Researcher: How can a nanobody grip a surface where greasy side chains lie among amides, hydroxyls and acids? The target is a Bacillota protein with a protein kinase II-like association domain.

Target sequence: MNQAQIIACEERLRKAMLSSNVEVLNELIADDLLFVNQSGQIISKEADIEVHRSGNLKITKIDILEQKIRQMEKSAVTVTRVSISGTFGTESFVGELCYTRVWEYRMGNWKVVSAHCSTVT

Starting nanobody: EVQLVESGGGLVQPGGSLTLSCAASGFPFSFARMAWYRQAPGKKRELVAGISFDGITNYMDSVKGRFTISRDNAKNSVYLQMNSLRAEDTAVYYCAAQQLYGKGREYWGQGTLVTVSS

The predicted pose of the binder on its target:
């Protein structure tokens, strides 16, 4: 497997989050996603898509500060530390987050099947 | 301003029923996990029931089959139907919200007293 493909997948995801591109998000995220946010809550694919579709989450900046990749046969684990800002509802936020994502090659496409997000001080 | 306002507490006999309500405002309710906690005198606050943004519920063991949590996103409200009440259910019940996005802020109501007494 090729790390360039995983880097491209992460970049595609970053851009889709920035533009709230629900079509690309729906393509990149597995239907059985297991996502844990920075507060320890489990979030479904449907919620993650809907928060973008509804306009309640608007991300204005995602800058990659550090990225590490461990590639396996038909999967990859990425660790991506980012500087992120935006609005949720009426509240602005700015911070640094670290994402661990598991990507899996499924039926010709790479998909995020699991993710965990934590805050960085 | 975020507000969580509980109502529906009161005095009820063992075996009786009570419905708690929590009206929420000031945050994206549809993207919050909602929960009921309770605290009896001299005890630590404990999770009674939770409901995810998409309606998946969880309950503490002692209330399973007796209590039902539900939510109405159109009314920004969460409910706790309490049936077959027992003396050990006596507590102050708190509505809580945990935001799924942004800073992941946590909000609490002031609580409503439920007394189960013969």
């Amino acid at each position: 497997m090729n790390q360039a493909q995983i880097i491209a997948c992460e970049e595609r995801l970053r851009k889709a989050m920035l533009s709230s591109n629900v079509e690309v998000l729906n393509e990149l995220i597995a239907d059985d996603l297991l996502f844990v946010n920075q507060s320890g809550q489990i979030i479904s694919k449907e919620a993650d898509i809907e928060v973008h579709r509804s306009g309640n989450l608007k991300i204005t900046k995602i800058d990659i500060l550090e990225q590490k990749i461990r590639q396996m046969e038909k999967s990859a684990v990425t660790v991506t530390r980012v500087s992120i800002s935006g609005t949720f509802g009426t509240e602005s936020f700015v911070g640094e987050l670290c994402y661990t994502r598991v990507w899996e090659y499924r039926m010709g496409n790479w998909k995020v099947v699991s993710a965990h997000c934590s805050t960085v001080t | 301003e975020v507000q969580l306002v509980e109502s529906g507490g009161g005095l009820v006999q063992p075996g009786g029923s009570l419905t708690l309500s929590c009206a929420a405002s000031g945050f994206p309710f549809s993207f919050a996990r909602m929960a009921w906690y309770r605290q009896a005198p001299g005890k630590k606050r404990e999770l009674v029931a939770g409901i995810s943004f998409d309606g998946i519920t969880n309950y503490m063991d002692s209330v399973k089959g007796r209590f039902t949590i539900s939510r109405d996103n159109a009314k920004n409200s969460v409910y706790l139907q309490m049936n077959s009440l027992r003396a050990e259910d006596t507590a102050v019940y708190y509505c809580a919200a945990q935001q799924l996005y942004g800073k992941g802020r946590e909000y609490w109501g002031q609580g409503t007293l439920v007394t189960v007494s013969s």

Modeller: It has to cover the nonpolar parts without leaving buried polar groups unpaired. The structures here are computed, and every effect on binding is a judgement from how a prediction model rates the interface, with nothing measured. Mutations are always in the binder, and numbering runs sequentially along each chain, not by an antibody scheme.

Researcher: What does Y101G do in CDR3?

Modeller: Y101 lies against the target's I43, V51, L57 and F88 and hydrogen bonds to its D48. With glycine the modelled interface deteriorates, and no reliable pose emerges. Losing both ring and hydroxyl probably leaves that patch unfilled. The start remains the current lead.

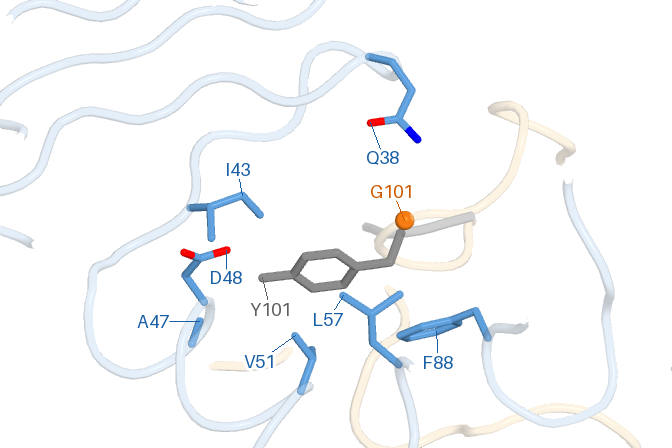
Y101G is shown with the old side chain gray, the new orange, and target residues including I43, D48 and F88 blue. Dashes in these pictures mark polar contacts in a single prediction; the discussion ignores those that don't recur across predictions.

Researcher: And F53G, in CDR2?

Modeller: F53 rests on the target's I43 and A47. The mutation is predicted to be harmful. The binder cannot be placed with confidence, plausibly because glycine offers nothing to cover those nonpolar side chains.

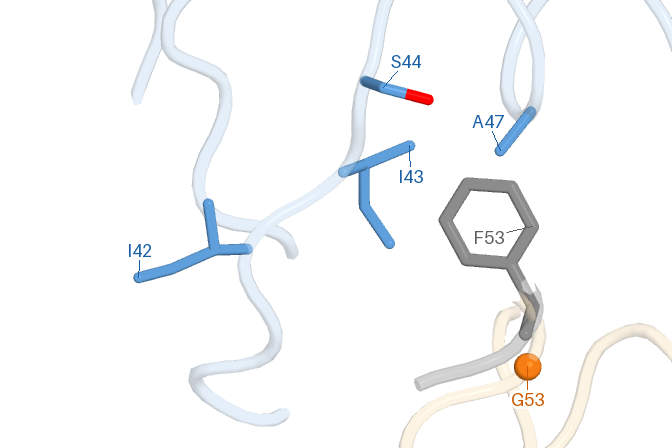
F53G is shown near target I43, S44 and A47.

Researcher: What about R33S with G104Q?

Modeller: R33 in CDR1 only grazes target Q41, as G104 in CDR3 does target S39. The modelled interface improves greatly, and this variant becomes the current lead. S33 hydrogen bonds to target Q41, while Q104 bonds to target N37 and S39 and leans on Q38, though binder G102 loses its backbone bond to that glutamine. Neutral polar groups seem to suit this stretch, but the credit cannot be divided between the mutations.

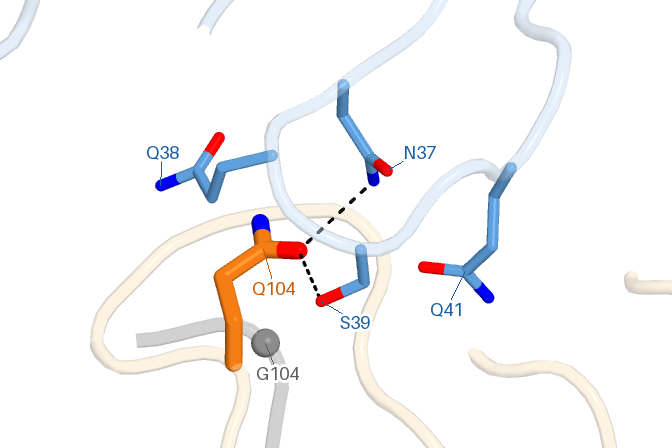
G104Q is shown beside target N37, Q38, S39 and Q41.

Researcher: Suppose K103F is combined with Q104G.

Modeller: K103 in CDR3 touches target F93 and forms a salt bridge with target E91, and Q104 has the bonds just described. The pair is predicted to be harmful. F103 reaches a broad target patch including I84, F93 and L97, while G104 merely brushes target Q38 and S39. The added packing apparently fails to repay the lost polar contacts.

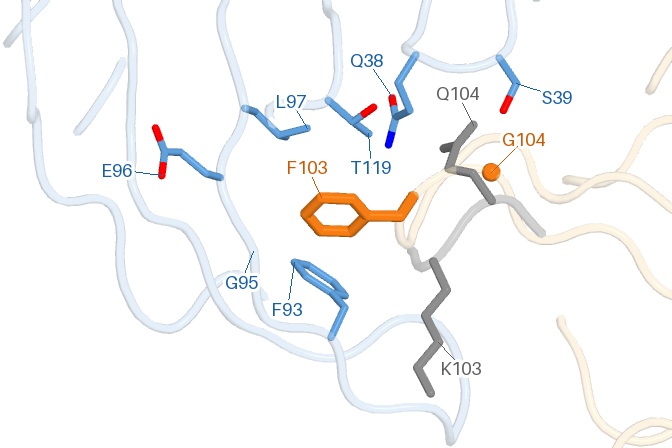
K103F and Q104G are shown with target Q38, S39, F93 and L97.

Researcher: How do Y101K and Y107N fare together?

Modeller: Y101 covers the nonpolar patch by target D48, and Y107, also in CDR3, hydrogen bonds to target E91. The modelled interface deteriorates sharply, leaving no dependable pose. Lysine could pair with an acid but probably replaces the ring poorly, although Y107N may contribute.

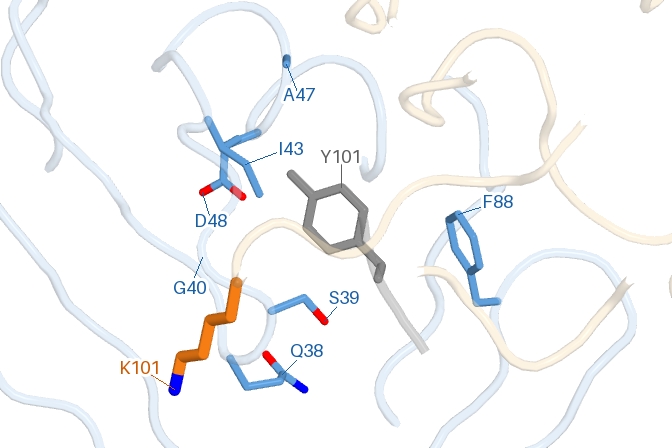
Y101K, laid onto the earlier design's pose, is shown near target I43, D48 and F88.

Researcher: What happens with L100V?

Modeller: L100 in CDR3 contacts target Q41 and I43, and its backbone hydrogen bonds to target N37. Valine is predicted to be very harmful, and the docking becomes uncertain. Shorter and branched nearer the backbone, it may miss those contacts or distort the loop.

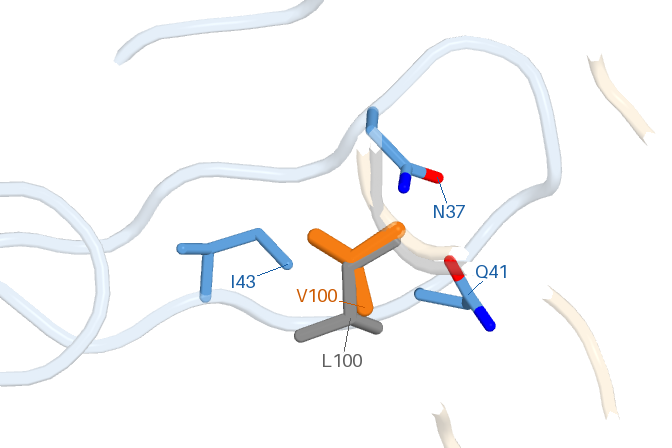
L100V is shown with target N37, Q41 and I43.

Researcher: And P28I, in CDR1?

Modeller: P28 sits against target N56, F88 and G89. The modelled interface deteriorates badly. Isoleucine touches the same residues, so the contacts do not explain it. Proline's constrained backbone may help shape the loop.

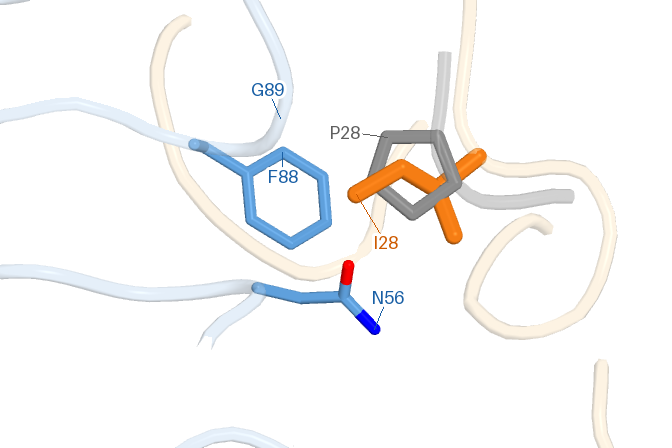
P28I is shown against target N56, F88 and G89.

Researcher: What of F53Y with G102P?

Modeller: In the current lead, F53 touches target A47, and G102 in CDR3 skims target Q38, F88 and F93. Together the mutations are predicted to be very harmful, with no trustworthy pose. Proline could forbid a turn that glycine allows, but this variant cannot separate the two changes.

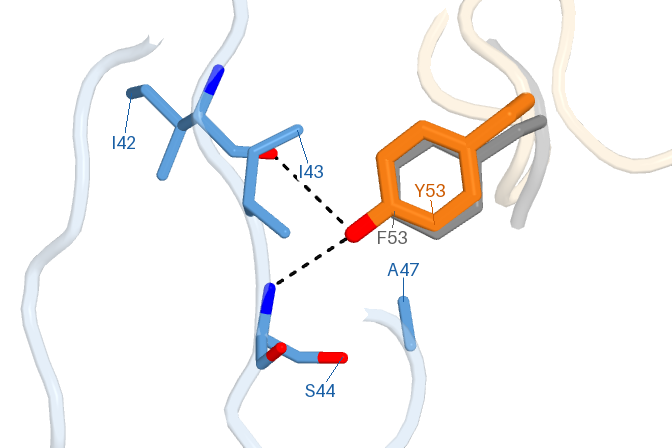
F53Y is shown near target I42, I43, S44 and A47.

Researcher: And F31T with Q99Y?

Modeller: F31 in CDR1 nestles among target E50, V51, N56 and F88, and Q99 in CDR3 also meets that F88. The modelled interface deteriorates severely, and the binder finds no convincing position. Threonine is probably too small to span the same surface, though the tyrosine may share the blame.

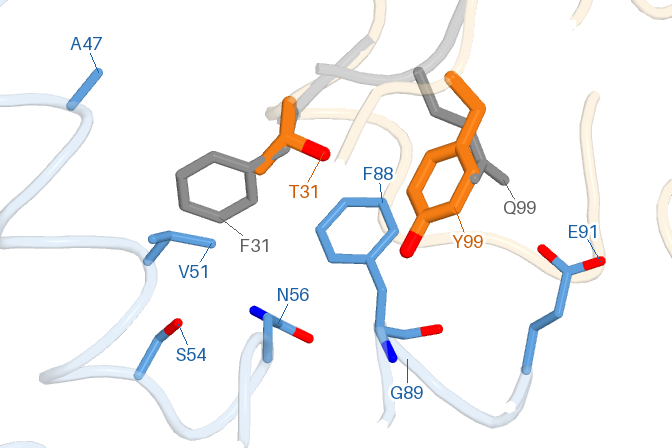
F31T and Q99Y, laid onto the earlier design's pose, are shown with target V51, N56 and F88.

Researcher: What does Q104H do?

Modeller: Q104 hydrogen bonds to target N37 and S39 and lies along Q38. Histidine is predicted to be very harmful, and no pose is secure. Its ring is polar too, but may not reproduce the reach and geometry of a flexible amide.

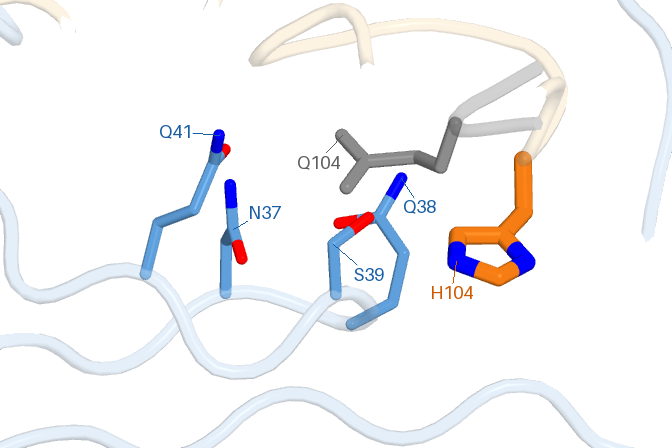
Q104H is shown beside target N37, Q38 and S39.

Researcher: How about Q99F?

Modeller: Q99 rests against target F88. The modelled interface improves, so Q99F joins the current lead. F99 keeps that partner, and an aromatic ring is likely a better match for it than an amide. The gain comes despite binder Q104 losing its bond to target N37.

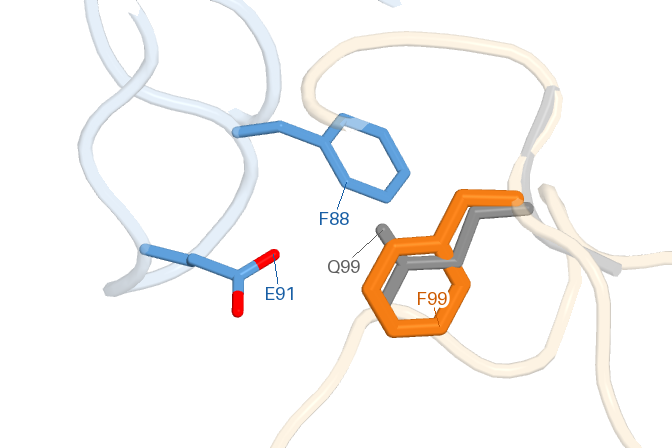
Q99F is shown with target F88 and E91.

Researcher: And its CDR3 neighbour, Q98Y?

Modeller: Q98 contacts target Q41. The change is predicted to be harmless but no help, and is not kept. Y98 hardly reaches that glutamine, while the backbone of binder F99 gains a hydrogen bond to it, so the effects may cancel.

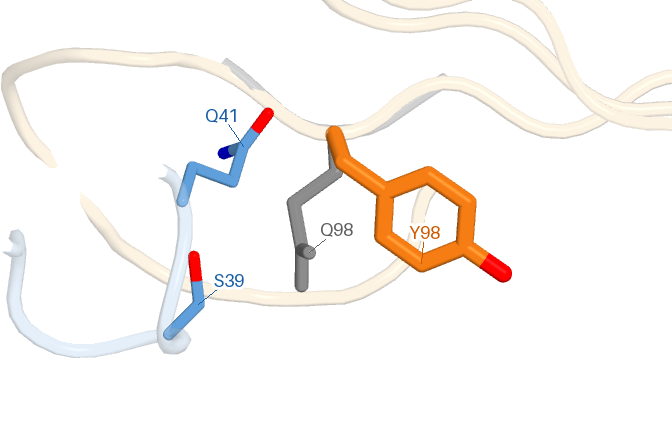
Q98Y is shown near target S39 and Q41.

Researcher: What about F99S?

Modeller: F99 lies against target F88. With serine the modelled interface deteriorates steeply, and the placement is unreliable. A small polar side chain presumably cannot supply the packing that phenylalanine, or even glutamine, provides.

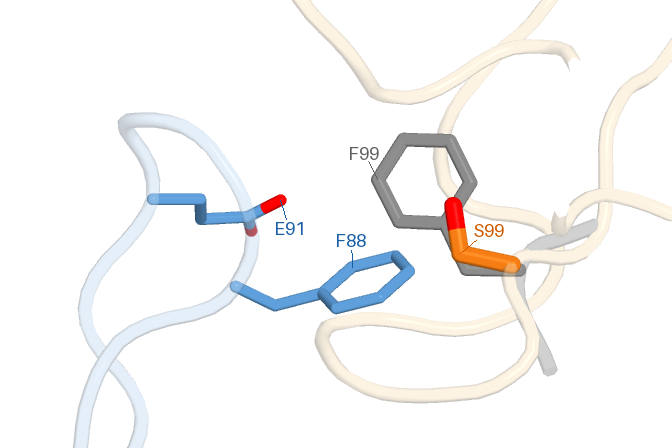
F99S is shown beside target F88 and E91.

Researcher: What does F53Y do by itself?

Modeller: F53 touches target A47. The mutation is predicted to be helpful and enters the current lead. Y53 covers target I43 and A47 and hydrogen bonds to both the side chain and backbone of target S44. Binder F99 also gains a backbone bond to target Q41. The hydroxyl seems to add polar partners without sacrificing the ring. That points to G102P as the problem in the earlier pair, although position 99 differs between the two backgrounds.

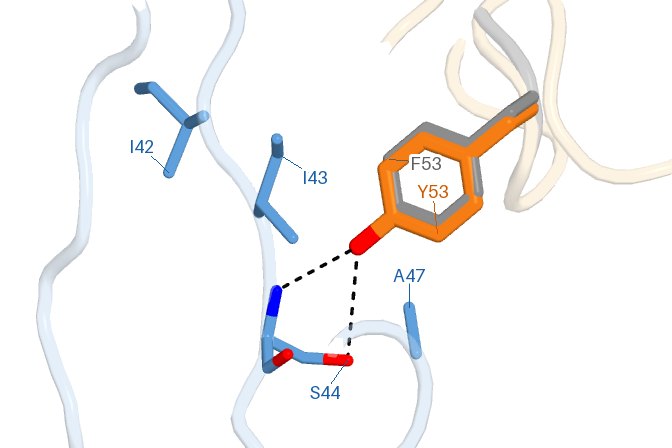
F53Y is shown with target I43, S44 and A47.

Researcher: And P28Y?

Modeller: P28 still meets target N56, F88 and G89. Tyrosine is predicted to be very harmful. It retains only the N56 contact, and binder Y53 and F99 each lose a bond, to target S44 and Q41 respectively. As with isoleucine, replacing the compact proline may alter the loop and how the binder sits.

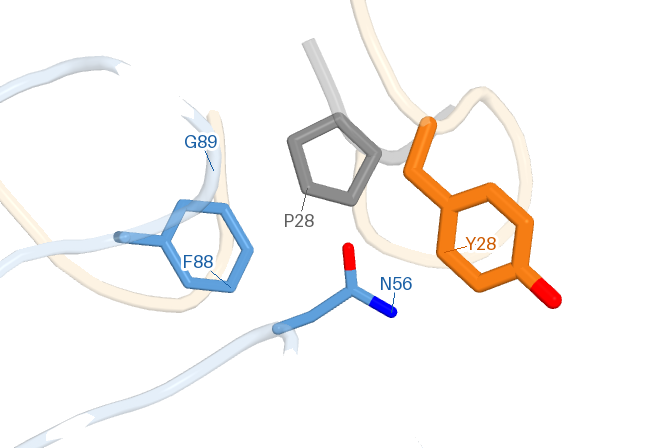
P28Y is shown near target N56, F88 and G89.

Researcher: How does F31L with L100A turn out?

Modeller: F31 now spans target A47, E50, V51, N56 and F88, while L100 contacts target N37, Q41 and I43. The modelled interface deteriorates greatly, with no credible pose. Both replacements are nonpolar but smaller, suggesting that greasiness without the matching shape is insufficient at one position or both.

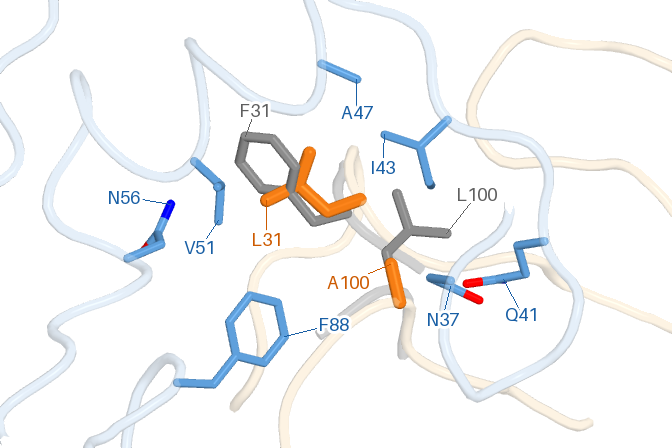
F31L and L100A are shown with target Q41, I43, V51 and F88.

Researcher: And F31M with F99Y?

Modeller: F31 has those same partners, and F99 touches target F88 and bonds through its backbone to target Q41. This pair is predicted to be very harmful, leaving the docking unresolved. Methionine lacks a flat ring, and tyrosine might bury an unpaired hydroxyl. Both variants with Y99 also change F31, so neither explanation is isolated.

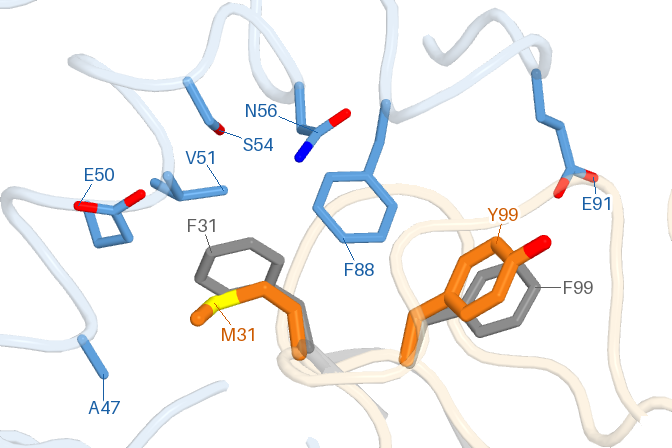
F31M and F99Y are shown among target V51, N56, F88 and E91.

Researcher: What about S33T with Y101R?

Modeller: S33 hydrogen bonds to target Q41, and Y101 to target D48 while covering the nonpolar patch. The modelled interface deteriorates markedly. T33 keeps its bond. R101 forms a salt bridge with target D48 and touches its F35, L57 and F88, but no longer I43 or V51. Binder F99 gains contact with target E91, while binder Y53 and Y107 each lose a hydrogen bond. Charge pairing probably cannot replace the ring, though threonine is not cleared.

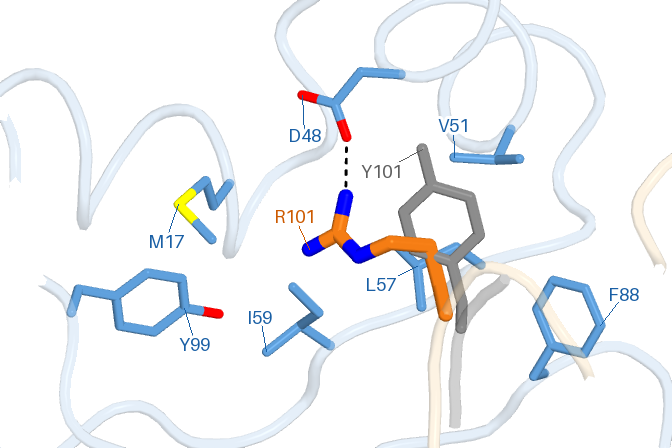
Y101R is shown with target D48, V51, L57 and F88.

Researcher: What does Y107I do?

Modeller: Y107 hydrogen bonds to target E91. The modelled interface is essentially unchanged, and the current lead stays. I107 has no consistent target contact and binder F99 loses its backbone bond, but binder R105 forms a salt bridge with target E91, which may compensate.

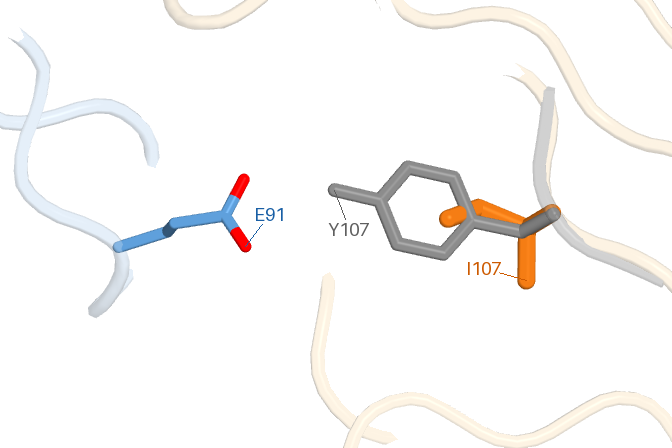
Y107I is shown beside target E91.

Researcher: Which design ranks highest overall?

Modeller: The one carrying R33S, F53Y, Q99F and G104Q. Its predicted interface is confident and ranks far above that of the start.

Its sequence: EVQLVESGGGLVQPGGSLTLSCAASGFPFSFASMAWYRQAPGKKRELVAGISYDGITNYMDSVKGRFTISRDNAKNSVYLQMNSLRAEDTAVYYCAAQFLYGKQREYWGQGTLVTVSS

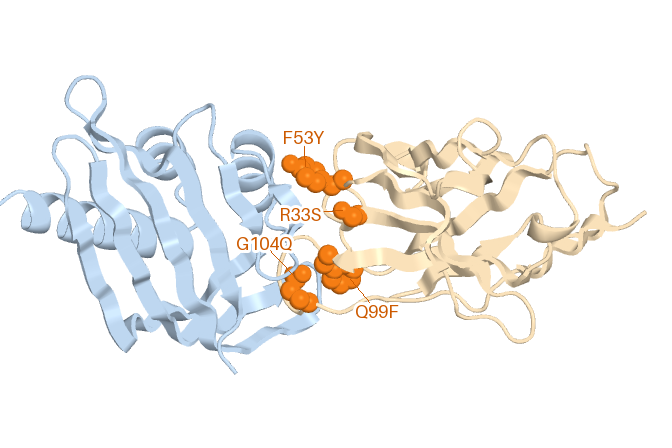
The whole complex is shown with the target pale blue, the binder pale orange, and side chains that differ from the start as orange spheres.

Researcher: So what does this target want from a binder?

Modeller: The predictions favor a largely aromatic core over the target's I43, A47, V51, L57 and F88. Binder Y101 and Y53 combine ring packing with hydrogen bonds to target D48 and S44 respectively. Binder F99 supplies another ring, L100 a full-length aliphatic side chain, and P28 a compact, rigid contact. F31 appears to belong to this binder core too, though its evidence comes only from paired mutations.

Along the target's polar stretch from N37 to Q41, they favor the binder's small S33 and flexible Q104 together, alongside backbone bonds from F99 and L100. Binder positions 98 and 107 each tolerate a substitution.

They argue against shrinking the core side chains, replacing P28, or putting histidine at 104, and less directly against a positive charge at 101 or proline at 102. A new salt bridge or a wider greasy contact is not expected to help if it costs well-matched rings and hydrogen bonds.